Designing an antibody against the RRM domain of Regulator of rDNA transcription protein 5

The starting design is an antibody Fv that sits across the beta strands of its target, the RRM domain of Regulator of rDNA transcription protein 5 from Vanderwaltozyma polyspora. Every complex here is a computed model, so structures and binding outcomes alike are predictions rather than measurements.

Target sequence: DTVYCGYLPKNTTDADLREHFKDYNPQEIWIFRTRAAKGPMHLQLHRHYTAALITLNSPETIAKIAEVTSTKKILGKKISVKPAYI

Starting design: VH: EVQLLESGGGLVQPGGSLRLSCAASGFTISNSVMSWVRQAPGKGLEWVSSIFVPEGQTYYADSVKGRFTISRDNSKNTLYLQMNSLRAEDTAVYYCARLDNIVVGGGRRVYVWGQGTTVTVSS VL: QAVLTQPASLSASPGASASLTCTLRSGINVGDYNIYWYQQKPGSPPQYLLRYYSDSNKQQGSGVPSRFSGSKDASANAGILLISGLQSEDEADYYCMIKLSTVFVFGGGTKLTVL

A model of the two together, with the target as the first chain:
């Protein structure tokens, strides 16, 4: 019941995510900064993107939710949505 | 039954170090956001640090940044707080806690606090 | 300015209702956040009571009586914990909390006295 959203715009809010997932009854949202950069460690000068974990309460499968919601943009930008696996 | 049990508190002089432990049972800490929260005598709750999922990202309150390090040992299902350069204002009961029910990999959704372990920083 | 502000104390009679407020700093809109509530009795760790985002998006803690409920007052920019039918065991400290980006922020707490 948890999705991972990656590559979110830096200014993404809880409200933006609740609107994006409104059809799937979003419960708890955790927005954070994470590293996604590749390359030599000394040249990775704090390359971060915004990500989120979102708990949902929906009869749809998490994989279907991730597929549908990944086709839509947040704040005009393409995002990544996937099931929150370990 | 879900439980968190802290240990490692004690009396330490300013500038000293302590490592706190938090043994978890009834859920897997590697699937969950885990946090340390402290409470100075007679005062309110203050968030100290959290370790996130799935990448194990760590975050700290400004008051402890650079001095405290949160970590976990997934094989022992145990959360740690390494506290260095301790100050009198770090004197508090330290709780480990799940402050939300966000989990990955179908983990158990619980809110839980430990019983706390007392750290006293005094000359 | 504190991120979350709670009155230091509140008194109410057995059987009455208590309304505990948790006011967010100007610039942080209560409508955008889950408001979490915790109860703490002397000598004990805090215990989770409930989370409130909206009437359709809320969660009661396990074993928490239905006389505890959450709401929001948008005009005051505040989360509200309502305790109805007050009982003597409700005498405790109550903390609100929000998740703000990568941090958790607690209010200063309200000591509720049941007289």
């Amino acid at each position: 019941d948890t999705v991972y959203c990656g590559y979110l715009p830096k200014n993404t809010t809880d409200a933006d995510l609740r609107e994006h997932f409104k059809d799937y009854n979003p419960q708890e949202i955790w927005i954070f900064r994470t590293r996604a950069a590749k390359g030599p460690m000394h040249l990775q000068l704090h390359r971060h993107y915004t990500a989120a974990l979102i708990t949902l309460n929906s009869p749809e499968t998490i994989a279907k939710i991730a597929e549908v919601t990944s086709t839509k943009k947040i704040l005009g930008k393409k995002i990544s949505v996937k099931p929150a696996y370990i | 039954e879900v439980q968190l049990l802290e240990s490692g508190g004690g009396l330490v002089q300013p500038g000293g170090s302590l490592r706190l432990s938090c043994a978890a049972s009834g859920f897997t800490i590697s699937n969950s956001v885990m946090s340390w929260v402290r409470q100075a005598p007679g005062k309110g709750l203050e968030w100290v640090s959290s370790i996130f999922v799935p990448e194990g990202q760590t975050y700290y309150a400004d008051s402890v940044k650079g001095r405290f390090t949160i970590s976990r040992d997934n094989s022992k299902n145990t959360l740690y707080l390494q506290m260095n350069s301790l100050r009198a204002e770090d004197t508090a009961v330290y709780y480990c806690a799940r402050l939300d029910n966000i989990v990955v990999g179908g983990g158990r959704r619980v809110y839980v606090w430990g019983q706390g372990t007392t750290v006293t920083v005094s000359s | 300015q504190a991120v979350l502000t709670q009155p230091a104390s509140l008194s109410a009679s057995p059987g009455a209702s208590a309304s505990l407020t948790c006011t967010l700093r100007s610039g942080i809109n209560v409508g955008d956040y889950n408001i979490y509530w915790y109860q703490q009795k002397p000598g004990s760790p805090p215990q989770y009571l409930l989370r409130y985002y909206s009437d359709s998006n809320k969660q009661q803690g396990s074993g928490v009586p239905s006389r505890f409920s959450g709401s929001k007052d948008a005009s005051a920019n505040a989360g509200i914990l309502l305790i109805s039918g007050l009982q003597s065991e409700d005498e405790a400290d109550y903390y609100c909390m929000i998740k703000l980006s990568t941090v958790f922020v607690f209010g200063g707490g309200t000591k509720l006295t049941v007289l």

Numbering runs sequentially along each chain, and binder residues are marked heavy or light. Heavy CDR3 lies over target Glu28, Trp30 and Leu53 and reaches Ile86, while heavy CDR2 meets target Phe32 through Thr34. The light chain touches the same strands and extends to target Arg18 on a helix. Each design modifies the best so far, called the template, and is compared with it.

1. Q: A colleague thinks heavy N101G binds more poorly than the starting design. Is that so? A: No, it is predicted to bind more strongly, and it becomes the template. This CDR3 position keeps its backbone hydrogen bond to target Glu28, while packing on target Trp30 and Phe32 shifts toward the heavy chain. Glycine may let the loop settle more comfortably.

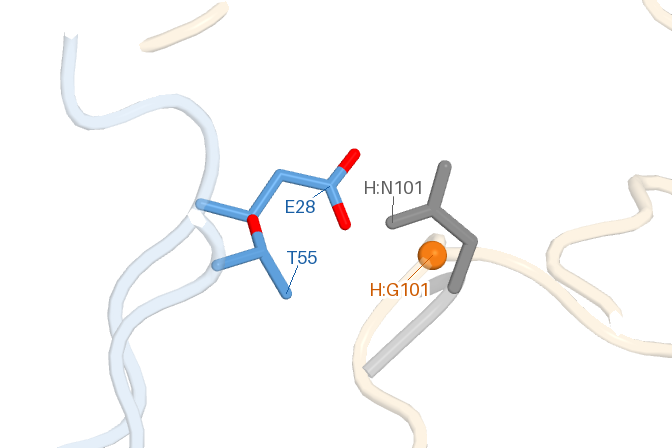
Heavy N101G with target Glu28 and Thr55, showing the old side chain in gray, the new in orange and target residues in blue. Here and below, any dashes link polar atoms that lie close in one sampled model; the text follows the consensus of the predictions, so the two can differ.

2. Q: Does heavy E55A leave binding unchanged? A: No, predicted binding falls sharply. The CDR2 glutamate hydrogen-bonds to target Thr34, whereas alanine makes no lasting contact. Losing that polar link probably outweighs the contacts gained nearby.

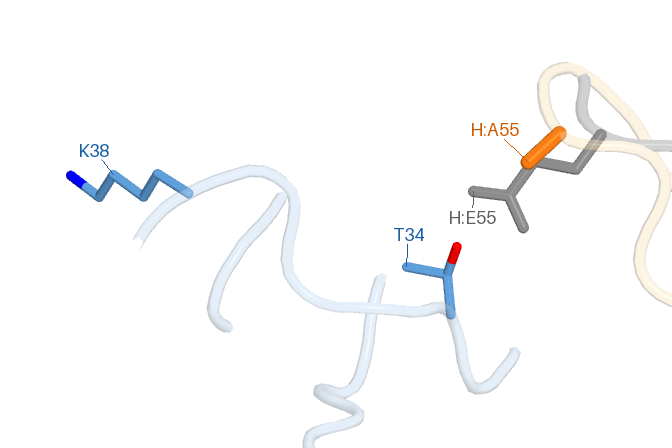
Heavy E55A with target Thr34 and Lys38.

3. Q: Is light R51Y favorable or unfavorable for binding? A: Unfavorable, in the model. Both residues hydrogen-bond to target Gln27 from this framework position, but tyrosine replaces a salt bridge to target Glu28 with packing. Heavy Arg109 picks up a bridge to that glutamate, apparently without making up the difference.

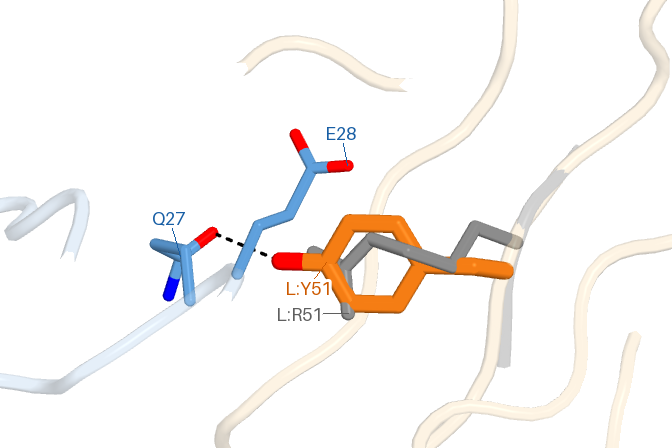
Light R51Y with target Gln27 and Glu28.

4. Q: Does heavy G105R/light T102N reduce binding? A: No, it increases predicted binding, and both CDR3 changes enter the template. The arginine keeps glycine's backbone hydrogen bond with target Ala84, and also packs against target Ile86 and bonds to its backbone. Light position 102 touches target Trp30 either way. The arginine's gains are more visible, but neither change is tested alone.

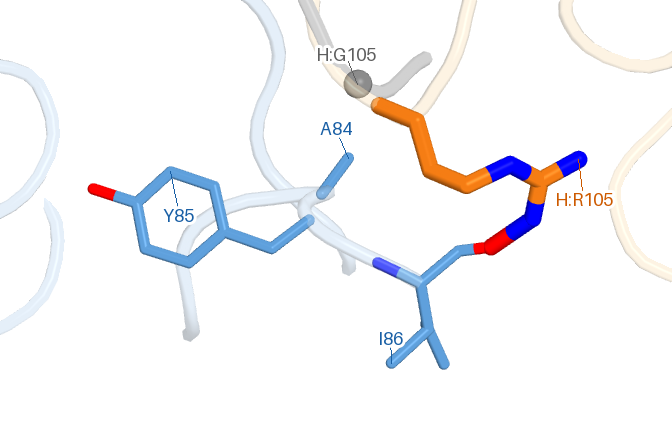
Heavy G105R with target Ala84, Tyr85 and Ile86.

5. Q: My colleague expects light S101I to weaken binding. Do the predictions agree? A: Yes, and the predicted loss is large. The CDR3 serine only grazes target Trp30, while isoleucine presses against target Ile31, Phe32 and Arg33. The binder shifts, and heavy Glu55 loses its bond to target Thr34, suggesting that the added bulk disturbs the wider fit.

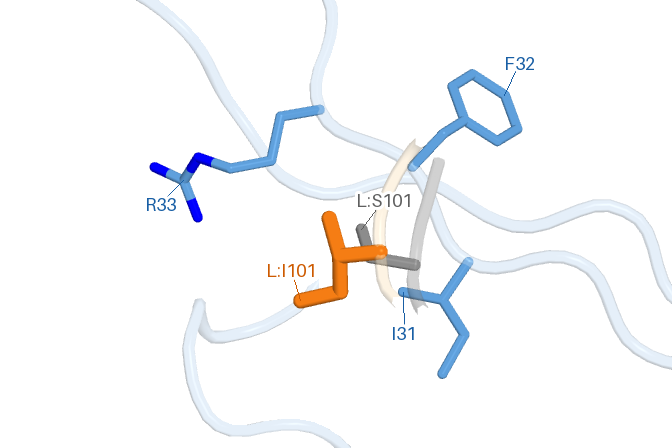
Light S101I with target Ile31, Phe32 and Arg33, the old binder laid onto the new pose.

6. Q: Is binding the same after light Y53W? A: No, modeled binding drops steeply. The CDR2 tyrosine rests on target Arg18, and tryptophan spreads onto target Asp14 and Ala15 as well. Across the interface, heavy CDR2 rearranges its contacts, and heavy Glu55 again lets go of target Thr34. The larger ring may gain local contact at the expense of overall fit.

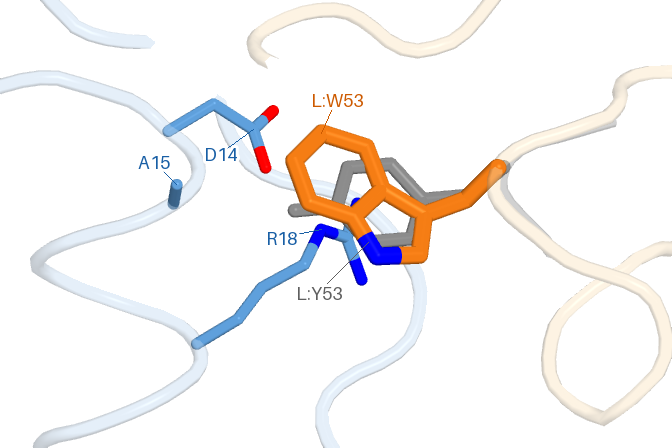
Light Y53W with target Asp14, Ala15 and Arg18, the old binder laid onto the new pose.

7. Q: Does light N34D help or hurt binding? A: It is predicted to hurt badly. The CDR1 asparagine hydrogen-bonds to the backbone of target Gln27. Aspartate gives that up and forms a salt bridge with target Arg18, but also sits near the negative target Asp14. Repulsion and the lost bond probably outweigh the bridge.

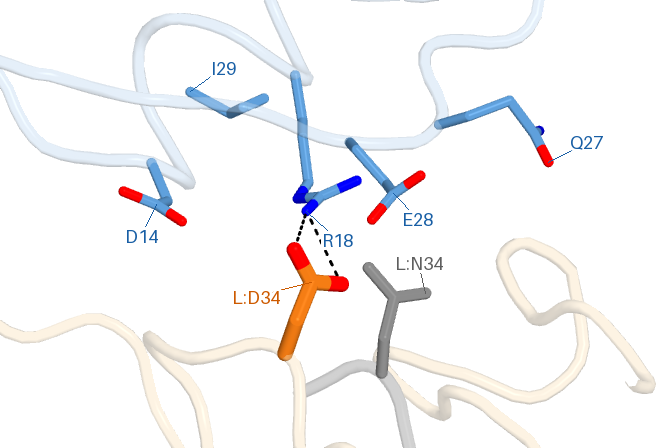
Light N34D with target Asp14, Arg18 and Gln27 through Ile29.

8. Q: Does heavy G101N, which restores the original residue, reduce binding? A: Yes, predicted binding declines. Asparagine keeps the backbone bond to target Glu28, packs against it and adds a hydrogen bond to target Thr55, although some light-chain packing disappears. As in the first design, glycine's backbone freedom may matter more than side-chain contacts.

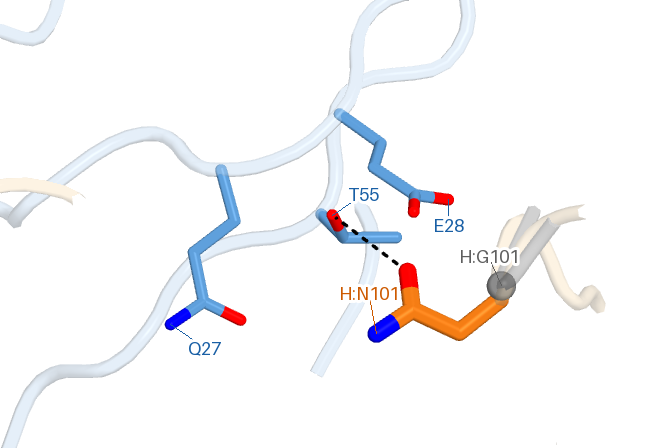
Heavy G101N with target Gln27, Glu28 and Thr55.

9. Q: Does heavy Y111H bind more poorly, as my colleague suspects? A: Yes, according to the model. The CDR3 tyrosine hydrogen-bonds to target Glu28, which histidine hardly reaches. The shorter side chain likely cannot stand in for tyrosine's hydroxyl.

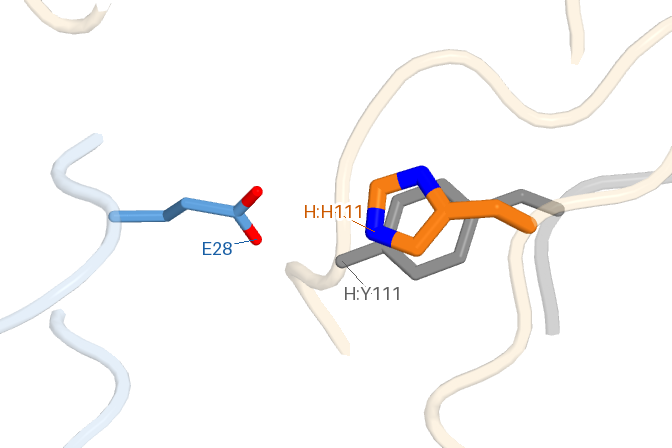
Heavy Y111H with target Glu28.

10. Q: Does heavy D100L leave binding unchanged? A: No, predicted binding goes up, and the change joins the template. The CDR3 aspartate holds a negative charge near target Glu28, whereas leucine packs against both that residue and target Trp30. Heavy Val33 and Phe52 gain packing too. Trading repulsion for nonpolar contact plausibly explains the gain, despite backbone hydrogen bonds lost elsewhere.

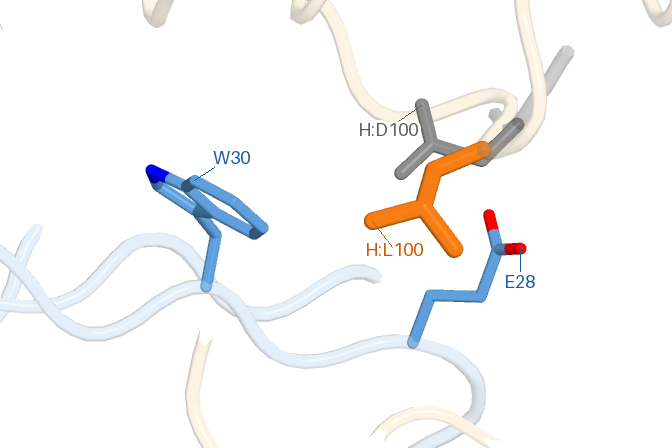
Heavy D100L with target Glu28 and Trp30.

11. Q: Is heavy F52L favorable or unfavorable? A: Unfavorable for predicted binding. The CDR2 phenylalanine spans target Trp30, Phe32 and Leu53. Leucine keeps the aromatic partners but misses target Leu53, so this hydrophobic patch seems to prefer the broader ring.

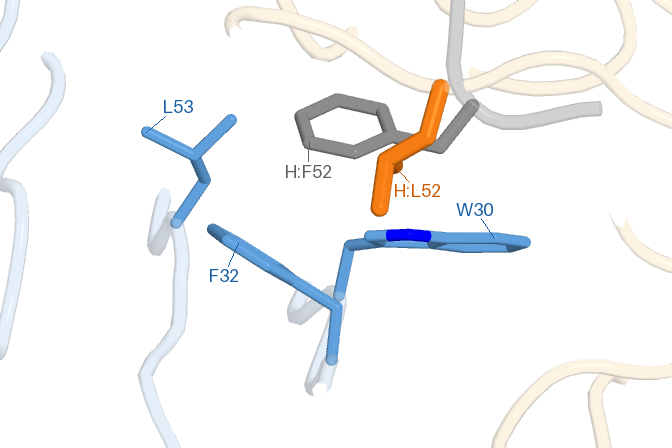
Heavy F52L with target Trp30, Phe32 and Leu53.

12. Q: Does light Y53W/K58N reduce binding? A: Yes, computed binding is weaker. In light CDR2, tryptophan rests on target Arg18 as tyrosine does, and position 58 has no stable contact either way. Heavy Val33 and Phe52 lose packing. The sixth design makes tryptophan the likelier cause, but this pair does not separate the changes.

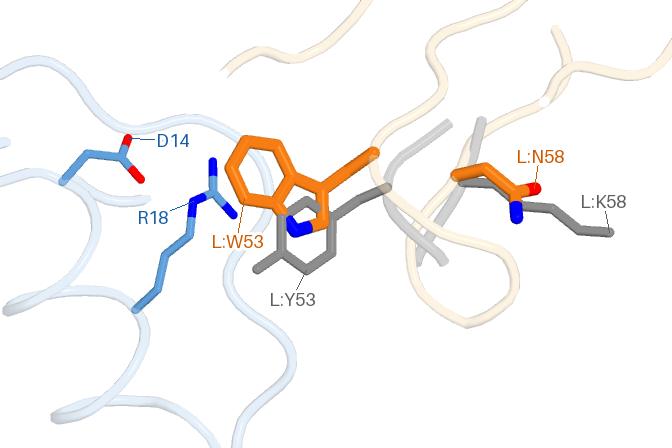
Light Y53W/K58N with target Asp14 and Arg18.

13. Q: My colleague thinks light S101G weakens binding. Is that true? A: No, predicted binding is comparable, and the template keeps serine. Both residues only brush target Trp30. Set beside the isoleucine result, this suggests that the position mainly needs to stay small.

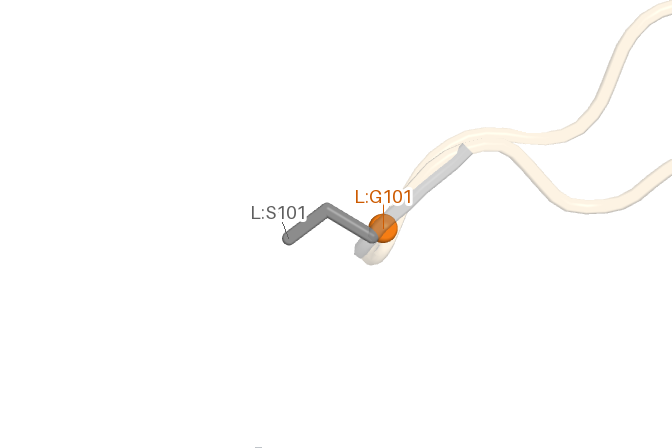
Light S101G, with no target residue close enough to draw.

14. Q: Is binding unaffected by light K99E? A: No, predicted binding falls a long way. The CDR3 lysine forms a salt bridge with target Asp14, bonds to the backbone of target Ile29 and lies against target Trp30. The glutamate design cannot be placed reliably, so its contacts are unknown, but reversing the charge would be expected to turn attraction into repulsion.

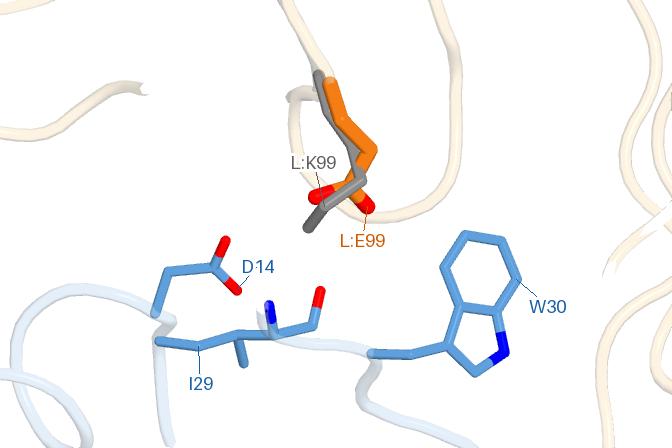
Light K99E laid onto the template's pose, with target Asp14, Ile29 and Trp30.

15. Q: Is heavy V110R favorable or unfavorable? A: Neither; it looks neutral in the model, and valine stays. Neither side chain engages the target steadily from this CDR3 position, which may be why the added charge is tolerated.

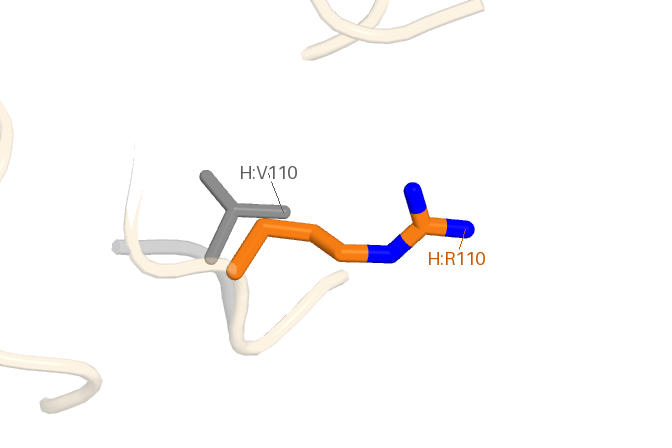
Heavy V110R, with no target residue near enough to show.

16. Q: Does heavy Y59D reduce binding? A: No, predicted binding holds, though the change is not kept. The CDR2 tyrosine leans on target Trp30, while aspartate scarcely meets it. That particular contact appears dispensable.

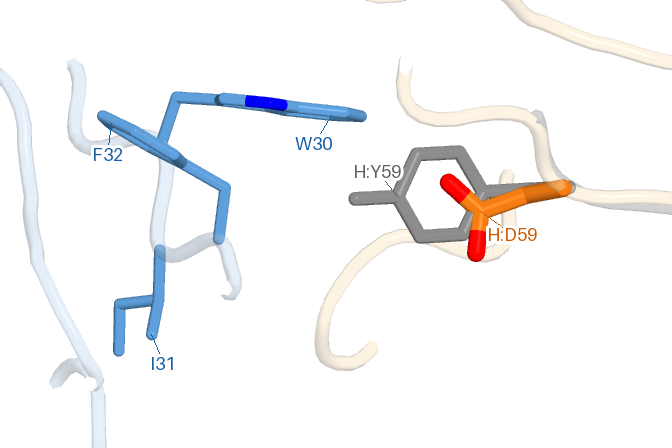
Heavy Y59D with target Trp30, Ile31 and Phe32.

17. Q: Would you agree with my colleague that heavy Q57S/L99V binds more poorly? A: No, predicted binding is similar, and the template stands. The CDR2 glutamine packs against target Arg33 and bonds to its backbone, while serine merely skims target Phe32. Heavy position 99, in CDR3, grazes target Glu28 either way. The contacts do not explain why the lost bond costs so little.

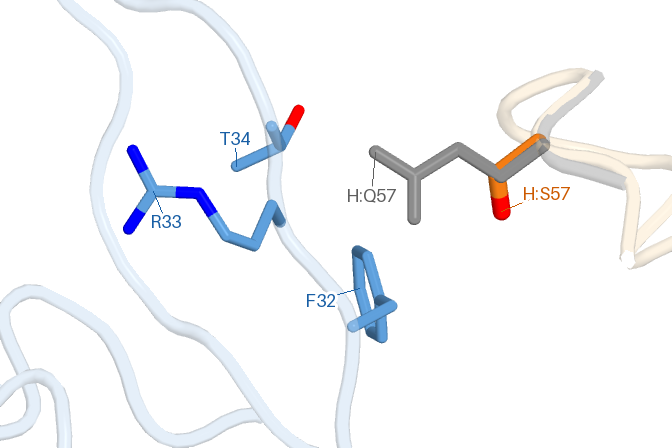
Heavy Q57S with target Phe32, Arg33 and Thr34.

The best design overall is the tenth, carrying heavy D100L/N101G/G105R and light T102N. It is predicted to bind far better than the start, and its interface is modeled with confidence.

Final design: VH: EVQLLESGGGLVQPGGSLRLSCAASGFTISNSVMSWVRQAPGKGLEWVSSIFVPEGQTYYADSVKGRFTISRDNSKNTLYLQMNSLRAEDTAVYYCARLLGIVVRGGRRVYVWGQGTTVTVSS VL: QAVLTQPASLSASPGASASLTCTLRSGINVGDYNIYWYQQKPGSPPQYLLRYYSDSNKQQGSGVPSRFSGSKDASANAGILLISGLQSEDEADYYCMIKLSNVFVFGGGTKLTVL

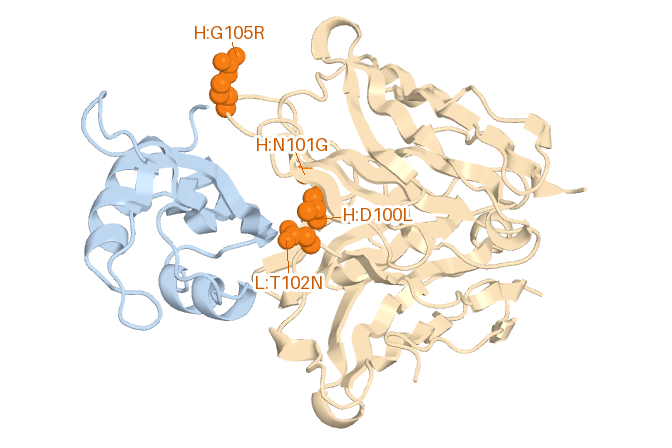
The whole final complex, with the target pale blue, the binder pale orange and side chains that differ from the start as orange spheres.

So what does this target want? The predictions favor nonpolar cover over target Trp30, Phe32 and Leu53, with an aromatic ring at heavy 52 and leucine in place of an acid at heavy 100. Heavy Ile102 also sits centrally, though it is never varied. They favor glycine at heavy 101 and, as a pair, arginine at heavy 105 with asparagine at light 102.

Around that core, the models prefer matched polar partners: light Lys99 for target Asp14, heavy Glu55 for target Thr34, heavy Tyr111 for target Glu28, and light Asn34 and Arg51 by target Gln27. Heavy 57, 59, 99 and 110 tolerate the changes tried. The predictions argue against acids at light 34 and 99, shorter side chains at heavy 52, 55 and 111, and extra bulk at light 53 and 101, even where it adds local contact.